# Shaping a minibinder for ribosomal protein bL25

The target is large ribosomal subunit protein bL25 from Marinobacter.

Target sequence: MSQDFVIEAFPRDDQGRGASRRLRREERKIPAIIYGGHKEAVPISIWHNELKKALENEAFYSRVLTIELNGKKESVILKDLQRHPYKPLLSHADFQRINKDEEIFVHVPLHLVNEETAPAIKTFGGVAFRLMTQVEVACLPQNLPEFIEIDLFDVEMDGIVHMSDLKLPEGVRIPALQHGAEQDQAVVTINKPKGVKTDAAGDEEDGEGKE

Starting binder: SKERRIEILQMLLFGLQNLYIRLEELSEQLRIDTNRYMRQAAQATSPGAHARAEAAATAAHRTKMATKRAIPATLRVKQIIVQEIERLRRELRQ

Predicted starting complex, target first:
């Protein structure tokens, strides 16, 4: 699938608080920086509306992007995004250069699937408790997934899914797991809190014989 | 007893799950509201209407940012609770 994330960038020579404010107000652009890849950091600017529109797609945060500067294209990932605390405006973006031969470290969303059909939830009245929304992975750029799925169908009542239980695509690893068992955090659990009404049919009305 | 403590922790976890769901819902609604008010400000035909819409957008945005900050904190507390449940279950098996 071809990527749709090509970002037009413009060079910046004038940096600082005043220049950044003028850039946002007068040119409708956001100050940004391209760094890493064994090259000097390059201050750039990008269109505010283009970045805002691109961010509507969750994949933008976990995907290789292309920045075009002076007719030259660079492959990057978005490493940081600053939002204005009081106005609905983007303030600054940090992009890290990537090389196809070097691993990158990216936070990738965790998606829960089959929640509606999972036996622990549908049949036994459990509730899924999300403990983590994303996980940091390391992989070559071509192996970067947009998200990692957690199939709740396989999770039993009172079961806990840890980072080590995640089904990772080929070439993808979780760096935190290299630092011992303490770093293997739970990502989701299913349990039925005592005395709490659940989605299971007839739990309160067993004696009425419905359904 | 350790079994009773697990039950209490599970009840707390349920309360935090409800809070997490509410924070996610509120954050999404505030995103929608912010965008709506910004469109109203852009389409306003008087300075007063523009100022009211812009103020509403600002207020919604500030609330959204505060809400989004609370979500990671809520998840961290849920993590700690699950870790304690795991610890207690291990001790019960011994």
């Amino acid at each position: 699938m071809s990527q749709d994330f090509v970002i037009e960038a413009f060079p910046r020579d004038d940096q600082g608080r005043g220049a950044s404010r003028r850039l946002r107000r007068e040119e409708r652009k956001i100050p940004a920086i391209i760094y890493g890849g064994h090259k000097e950091a390059v201050p750039i600017s990008i269109w505010h509306n283009e970045l805002k529109k691109a961010l509507e797609n969750e994949a933008f945060y976990s995907r290789v992007l292309t920045i075009e500067l002076n007719g030259k294209k660079e492959s990057v990932i978005l490493k940081d995004l600053q939002r204005h605390p009081y106005k609905p405006l983007l303030s600054h973006a940090d992009f890290q250069r990537i090389n196809k031969d070097e691993e990158i470290f990216v936070h990738v969303p965790l998606h829960l699937v089959n929640e509606e059909t999972a036996p622990a939830i549908k049949t036994f009245g459990g509730v899924a408790f999300r403990l983590m929304t994303q996980v940091e992975v390391a992989c070559l750029p071509q192996n970067l997934p947009e998200f990692i799925e957690i199939d709740l169908f396989d999770v039993e009542m009172d079961g806990i899914v840890h980072m080590s239980d995640l089904k990772l695509p080929e070439g993808v690893r979780i760096p935190a797991l290299q630092h011992g068992a303490e770093q293997d955090q739970a990502v989701v659990t299913i349990n039925k809190p005592k005395g709490v009404k659940t989605d299971a049919a007839g739990d309160e009305e067993d004696g009425e014989g419905k359904e | 007893s350790k079994e009773r403590r697990i039950e209490i922790l599970q009840m707390l976890l349920f309360g935090l799950q409800n809070l997490y769901i509410r924070l996610e819902e509120l954050s999404e609604q505030l995103r929608i509201d912010t965008n709506r008010y910004m469109r109203q400000a852009a389409q306003a035909t008087s300075p007063g209407a523009h100022a009211r819409a812009e103020a509403a957008a600002t207020a919604a945005h500030r609330t959204k940012m505060a809400t989004k900050r609370a979500i990671p904190a809520t998840l961290r507390v849920k993590q700690i609770i699950v870790q304690e449940i795991e610890r207690l279950r291990r001790e019960l098996r011994q």

Nothing here is measured: every structure and every effect on binding is a prediction.

## Along the target's strands and adjoining loops

How does the binder variant E7L/V82L/E86S compare in predicted affinity with its parent, the starting design?

Result: It is predicted to fall far short. On the binder's first helix, E7 forms a salt bridge with target K194, which leucine cannot do. On the second helix, E86 hydrogen-bonds to target H162 and rests against I160, whereas the short serine only grazes I160. L82 keeps target I160 but trades L131 for T189. The lost polar contacts plausibly matter, though no single swap can be blamed.

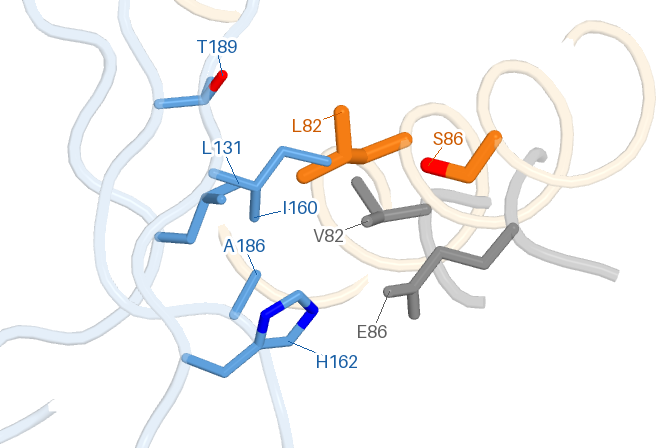
V82L and E86S near target L131, I160, H162 and T189, with old side chains in gray, new ones in orange and target residues in blue. Here and below, any dashes link polar atoms that lie close in one sampled model; the text goes by what most predictions agree on, which may be fewer bonds.

Which is predicted to bind more strongly, K78F/Q79K/R89K or the parent?

Result: The parent, by a wide margin. In its second helix, K78 and Q79 both lie against target L131 and hydrogen-bond to the backbone, K78 at R130 and Q79 at L131 and A186. Binder R89 forms a salt bridge with target D158. The variant has no reliable modelled pose, so which of these contacts fail is unknown.

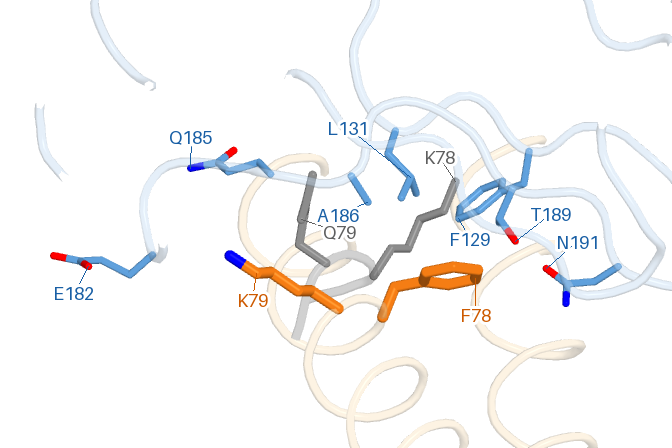
Q79K and K78F near target F129, L131, Q185 and A186.

Would dropping Q10K from the panel mean missing a better binder?

Result: Yes, it is predicted to bind better. Q10, on the binder's first helix, only brushes target D158 and N191. Lysine forms a salt bridge with D158, lies along N191 and P193, and hydrogen-bonds to the backbone of K192. Its long, positively charged side chain seems well suited to reaching both the acid and the backbone. Nearby, binder M11 gains contact with target P193 and V196, and binder E7 bonds to the K194 backbone. This variant becomes the parent.

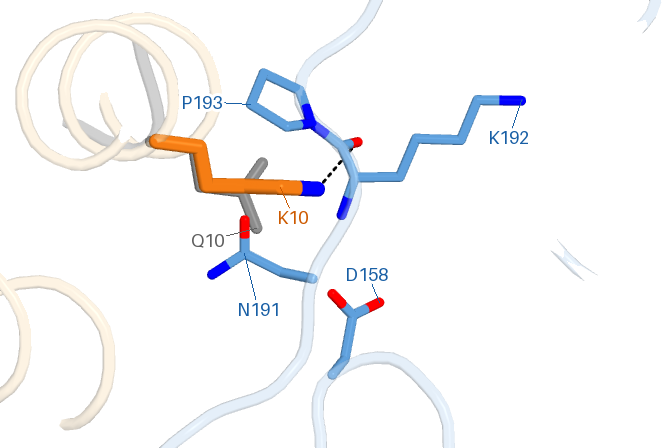
Q10K among target D158, N191, K192 and P193.

Is it true that L75Q would leave binding unaffected?

Result: No, predicted binding drops. L75, on the binder's second helix, sits against target L131. Glutamine instead hydrogen-bonds to the backbone of R130 and L131, while binder Q79 loses its hold on L131 and binder Y20 leaves target R130. The new hydrogen bonds apparently do not repay the loss of a snug nonpolar fit and the neighbouring contacts.

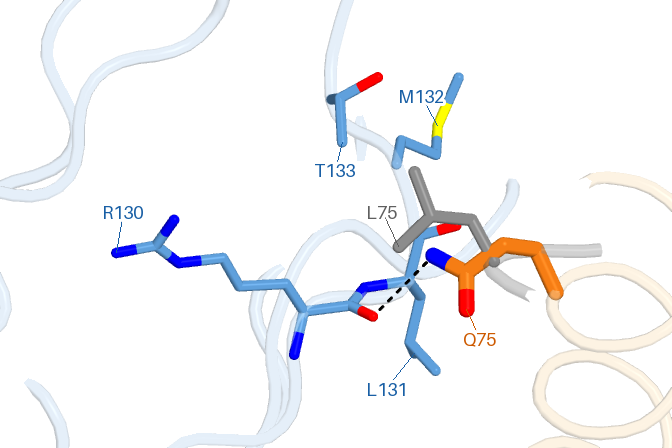
L75Q beside target R130, L131, M132 and T133.

Does Y20F compromise binding?

Result: No, predicted binding is intact, at about the parent's level. On the binder's first helix, either ring rests against target R130, and phenylalanine also reaches T133. The tyrosine hydroxyl seems dispensable, but with no clear gain the parent keeps Y20.

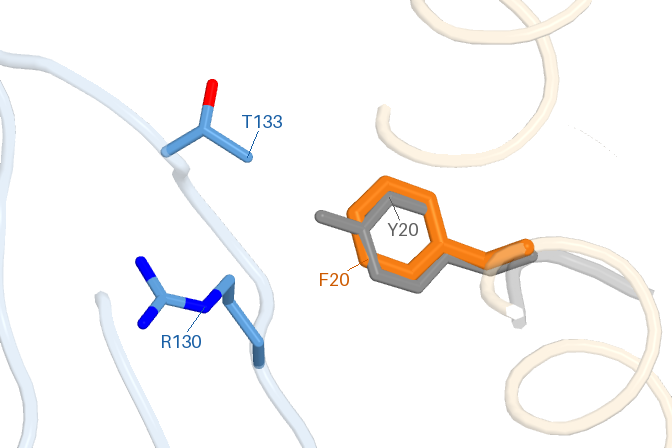
Y20F next to target R130 and T133.

## The target's Y86 loop and F129

What is the expected binding outcome of A57G?

Result: Probably unchanged binding. A57, on the binder's second helix, only skims target P88, and glycine makes no lasting contact. The methyl group appears to contribute little, and the swap is not adopted.

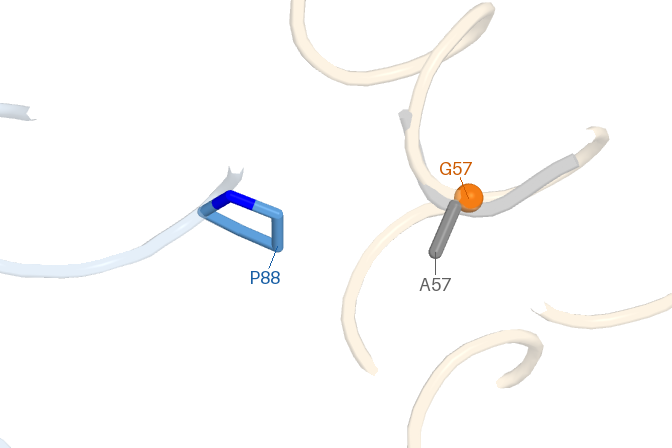
A57G near target P88.

How does T58S compare with the parent in predicted affinity?

Result: It matches the parent closely. Binder T58 makes glancing contact with target Y86 and P88, while serine hydrogen-bonds to the Y86 backbone. A bond at the edge of an interface may simply replace one with water, which could explain the lack of gain. T58 stays.

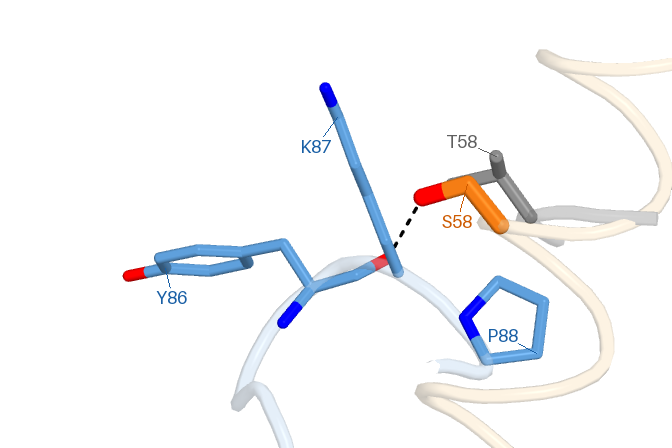
T58S alongside target Y86, K87 and P88.

Rank Q17E against the parent: which is predicted to bind more strongly?

Result: Neither; they look equivalent. Glutamine and glutamate have similar shapes, and both lean on target F129 from the binder's first helix. Binder K10 loses its bond to the target's K192 backbone, with no evident cost. The parent is retained.

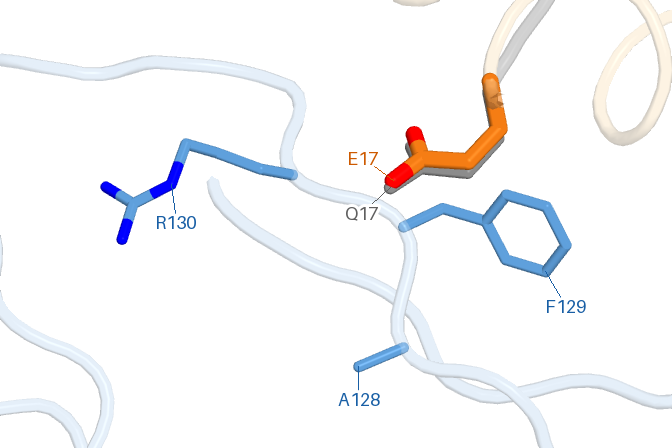
Q17E near target A128, F129 and R130.

Would leaving out Q17N/H61Y/R62M mean passing over a better binder?

Result: Yes, its predicted binding is stronger. Binder N17 still touches target F129. On the second helix, Y61, like the histidine before it, hydrogen-bonds to the backbone of target H84 and K87 and nestles against Y86, K87 and P88. M62 takes over arginine's contact with target Y86.

Since the partners are unchanged, the contacts do not explain the gain. A larger ring may fill the loop better, or removing a positive charge near target R83 and K87 may help. All three swaps pass into the new parent, with no individual credit.

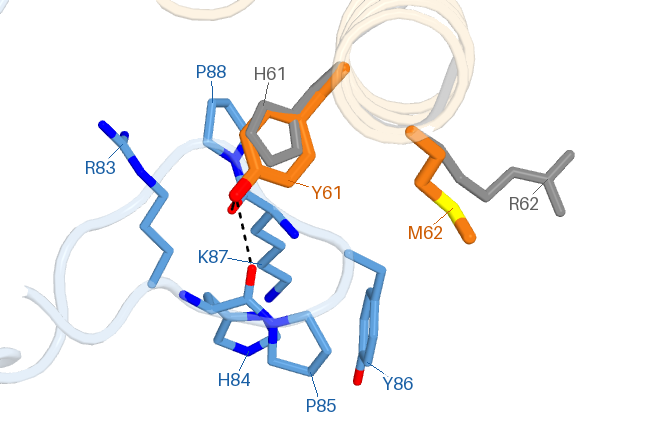
H61Y and R62M at the target loop containing H84, Y86, K87 and P88.

## Around target D158 and P193

Is it true that E3A/K10M/K78R would leave binding unaffected?

Result: No, predicted binding drops steeply. Binder position 3 has no lasting target contact with either residue. M10 touches only target N191, giving up the D158 salt bridge, the K192 backbone bond and the contact with P193. R78 preserves the bond to the target's R130 backbone but shifts from L131 to F129. Given the earlier benefit of Q10K, losing that lysine is a likely cause, although this variant does not isolate it.

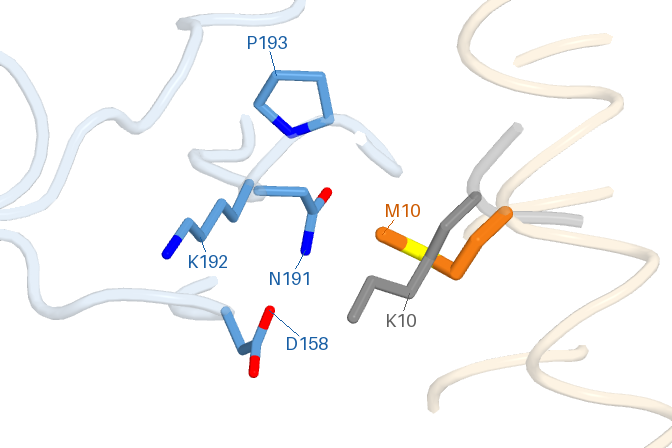
K10M among target D158, N191, K192 and P193.

Does E7D/K10Y/V82E compromise binding?

Result: Yes, predicted binding is severely compromised. No dependable pose emerges, so any explanation rests on the parent's contacts. Aspartate shortens the binder side chain that reaches target K194, tyrosine removes the charge paired with target D158, and glutamate puts a charge where valine meets the nonpolar target residues L131 and I160. Any of these could contribute.

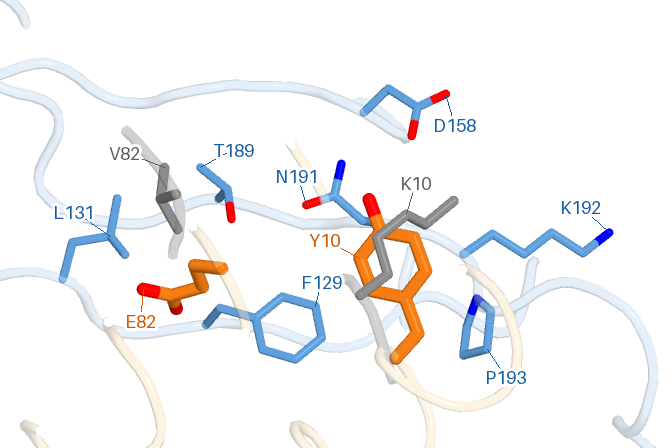
K10Y and V82E near target L131, D158, T189, N191 and P193.

## Across both binder helices

What is the expected binding outcome of Q40E?

Result: Probably little change. Neither residue at this position on the binder's first helix keeps contact with the target, so the added charge has no obvious partner there. The parent keeps Q40.

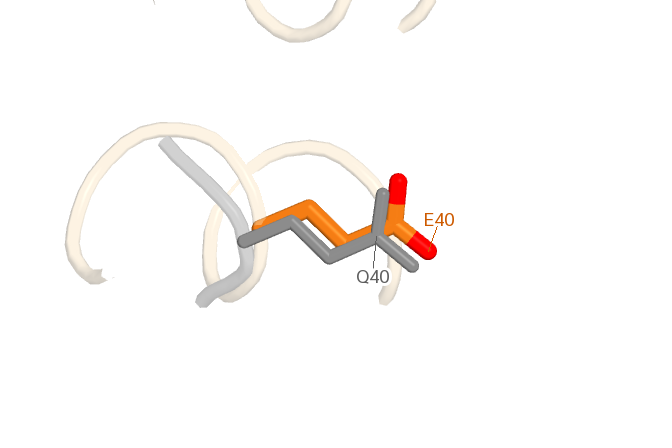
Q40E, with no target residue close enough to be drawn.

How does Y61F/M62A/L75F compare with the parent in predicted affinity?

Result: It falls short. Binder F61 still sits against target Y86, K87 and P88, but without a hydroxyl it loses the backbone bonds to H84 and K87. A62 is too short to keep methionine's contact with target Y86.

Binder F75 spreads across target R130, L131 and T133, while binder Y20 loses R130 and binder Q79 loses L131. L75Q disturbs the same neighbours, suggesting that leucine fits this spot particularly well. The share of each swap remains unresolved.

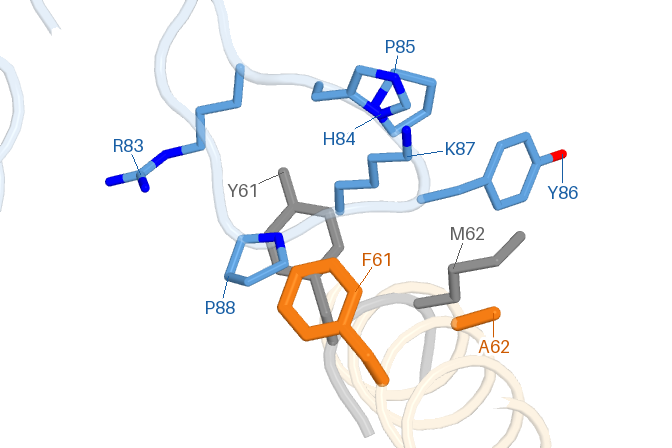
Y61F and M62A near target R83, H84, Y86, K87 and P88.

Which is predicted to bind more strongly, N35I or the parent?

Result: They look about equal. Neither asparagine nor isoleucine at this spot on the binder's first helix holds a contact with the target. The extra nonpolar surface seems to find no use, and N35 remains.

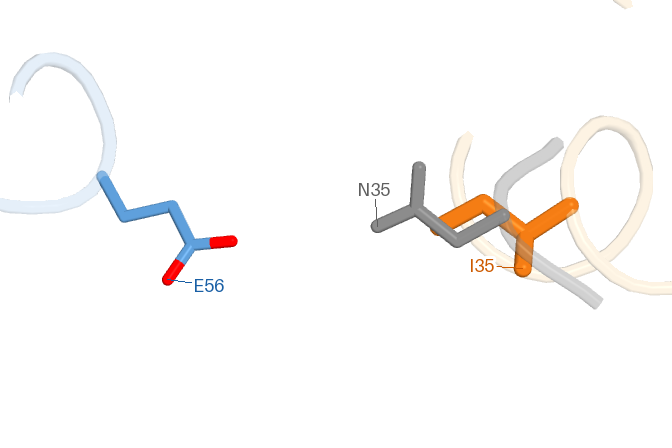
N35I with target E56 nearby.

Would dropping E7R/M11V/L13F mean missing a better binder?

Result: No, predicted binding declines. All three swaps lie on the binder's first helix. R7 loses glutamate's hold on target K194, perhaps because like charges repel, and the shorter V11 no longer reaches target P193 and V196. F13 keeps target F129 and adds L131 and T189, but binder K10 slips off N191 and P193, and binder F14 leaves V196 while gaining N191. The looser grip on the target's P193 loop may outweigh the new contacts.

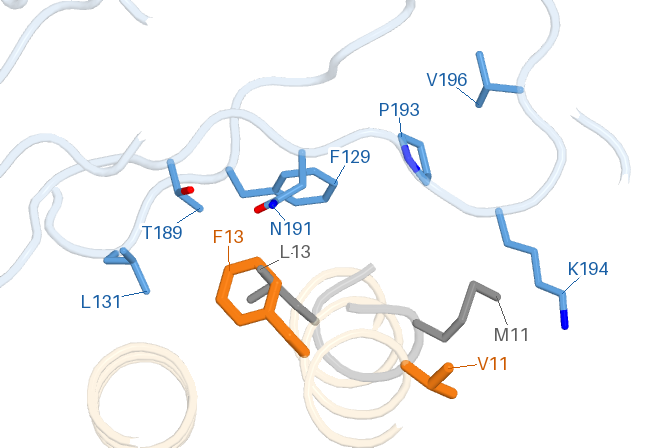
L13F and M11V near target F129, L131, T189, P193 and V196.

## The complete interface

The best design carries Q10K/Q17N/H61Y/R62M. It is predicted to bind far better than the starting design, and its interface is modelled with confidence.

Final binder: SKERRIEILKMLLFGLNNLYIRLEELSEQLRIDTNRYMRQAAQATSPGAHARAEAAATAAYMTKMATKRAIPATLRVKQIIVQEIERLRRELRQ

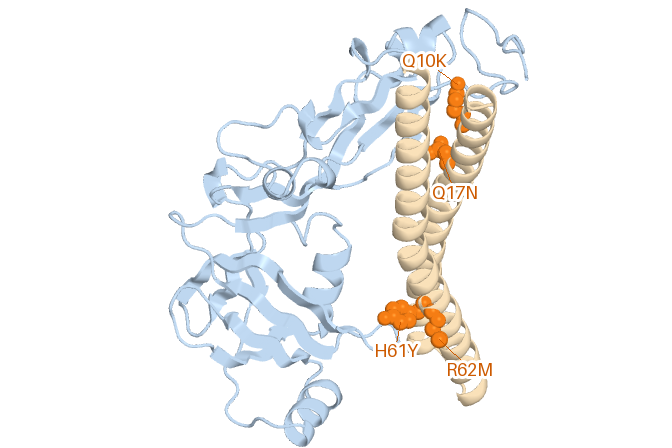
The whole final complex, with the target in pale blue, the binder in pale orange and the side chains that differ from the start as orange spheres.

Along the binder's first helix, the predictions favor lysine at position 10, where it pairs with target D158 and reaches the K192 backbone. This is the one gain traced to a single swap. Binder E7 and M11 also hold the target's K194 loop, while L13, F14 and N17 gather around target F129. Either tyrosine or phenylalanine serves at binder position 20.

On the second helix, they favor modest nonpolar side chains, L75 and V82, against target L131 and I160. Around these, the best design keeps binder K78 and Q79 bonded to the target backbone, E86 to target H162, and R89 to target D158. At the target's Y86 loop, the favored combination is a hydrogen-bonding ring, Y61, with M62 beside it, supported by binder T34 and M38 on target P88. Evidence for most of these positions comes from grouped swaps or from contacts alone.

The predictions argue against glutamine at binder position 75, and against combinations that remove the charge at 10, replace E7, or strip polar contacts from the second helix. The swaps tried at binder positions 35, 40, 57 and 58 make little difference. Binder E28 lies near the like-charged target E58, a possible liability that no variant tests.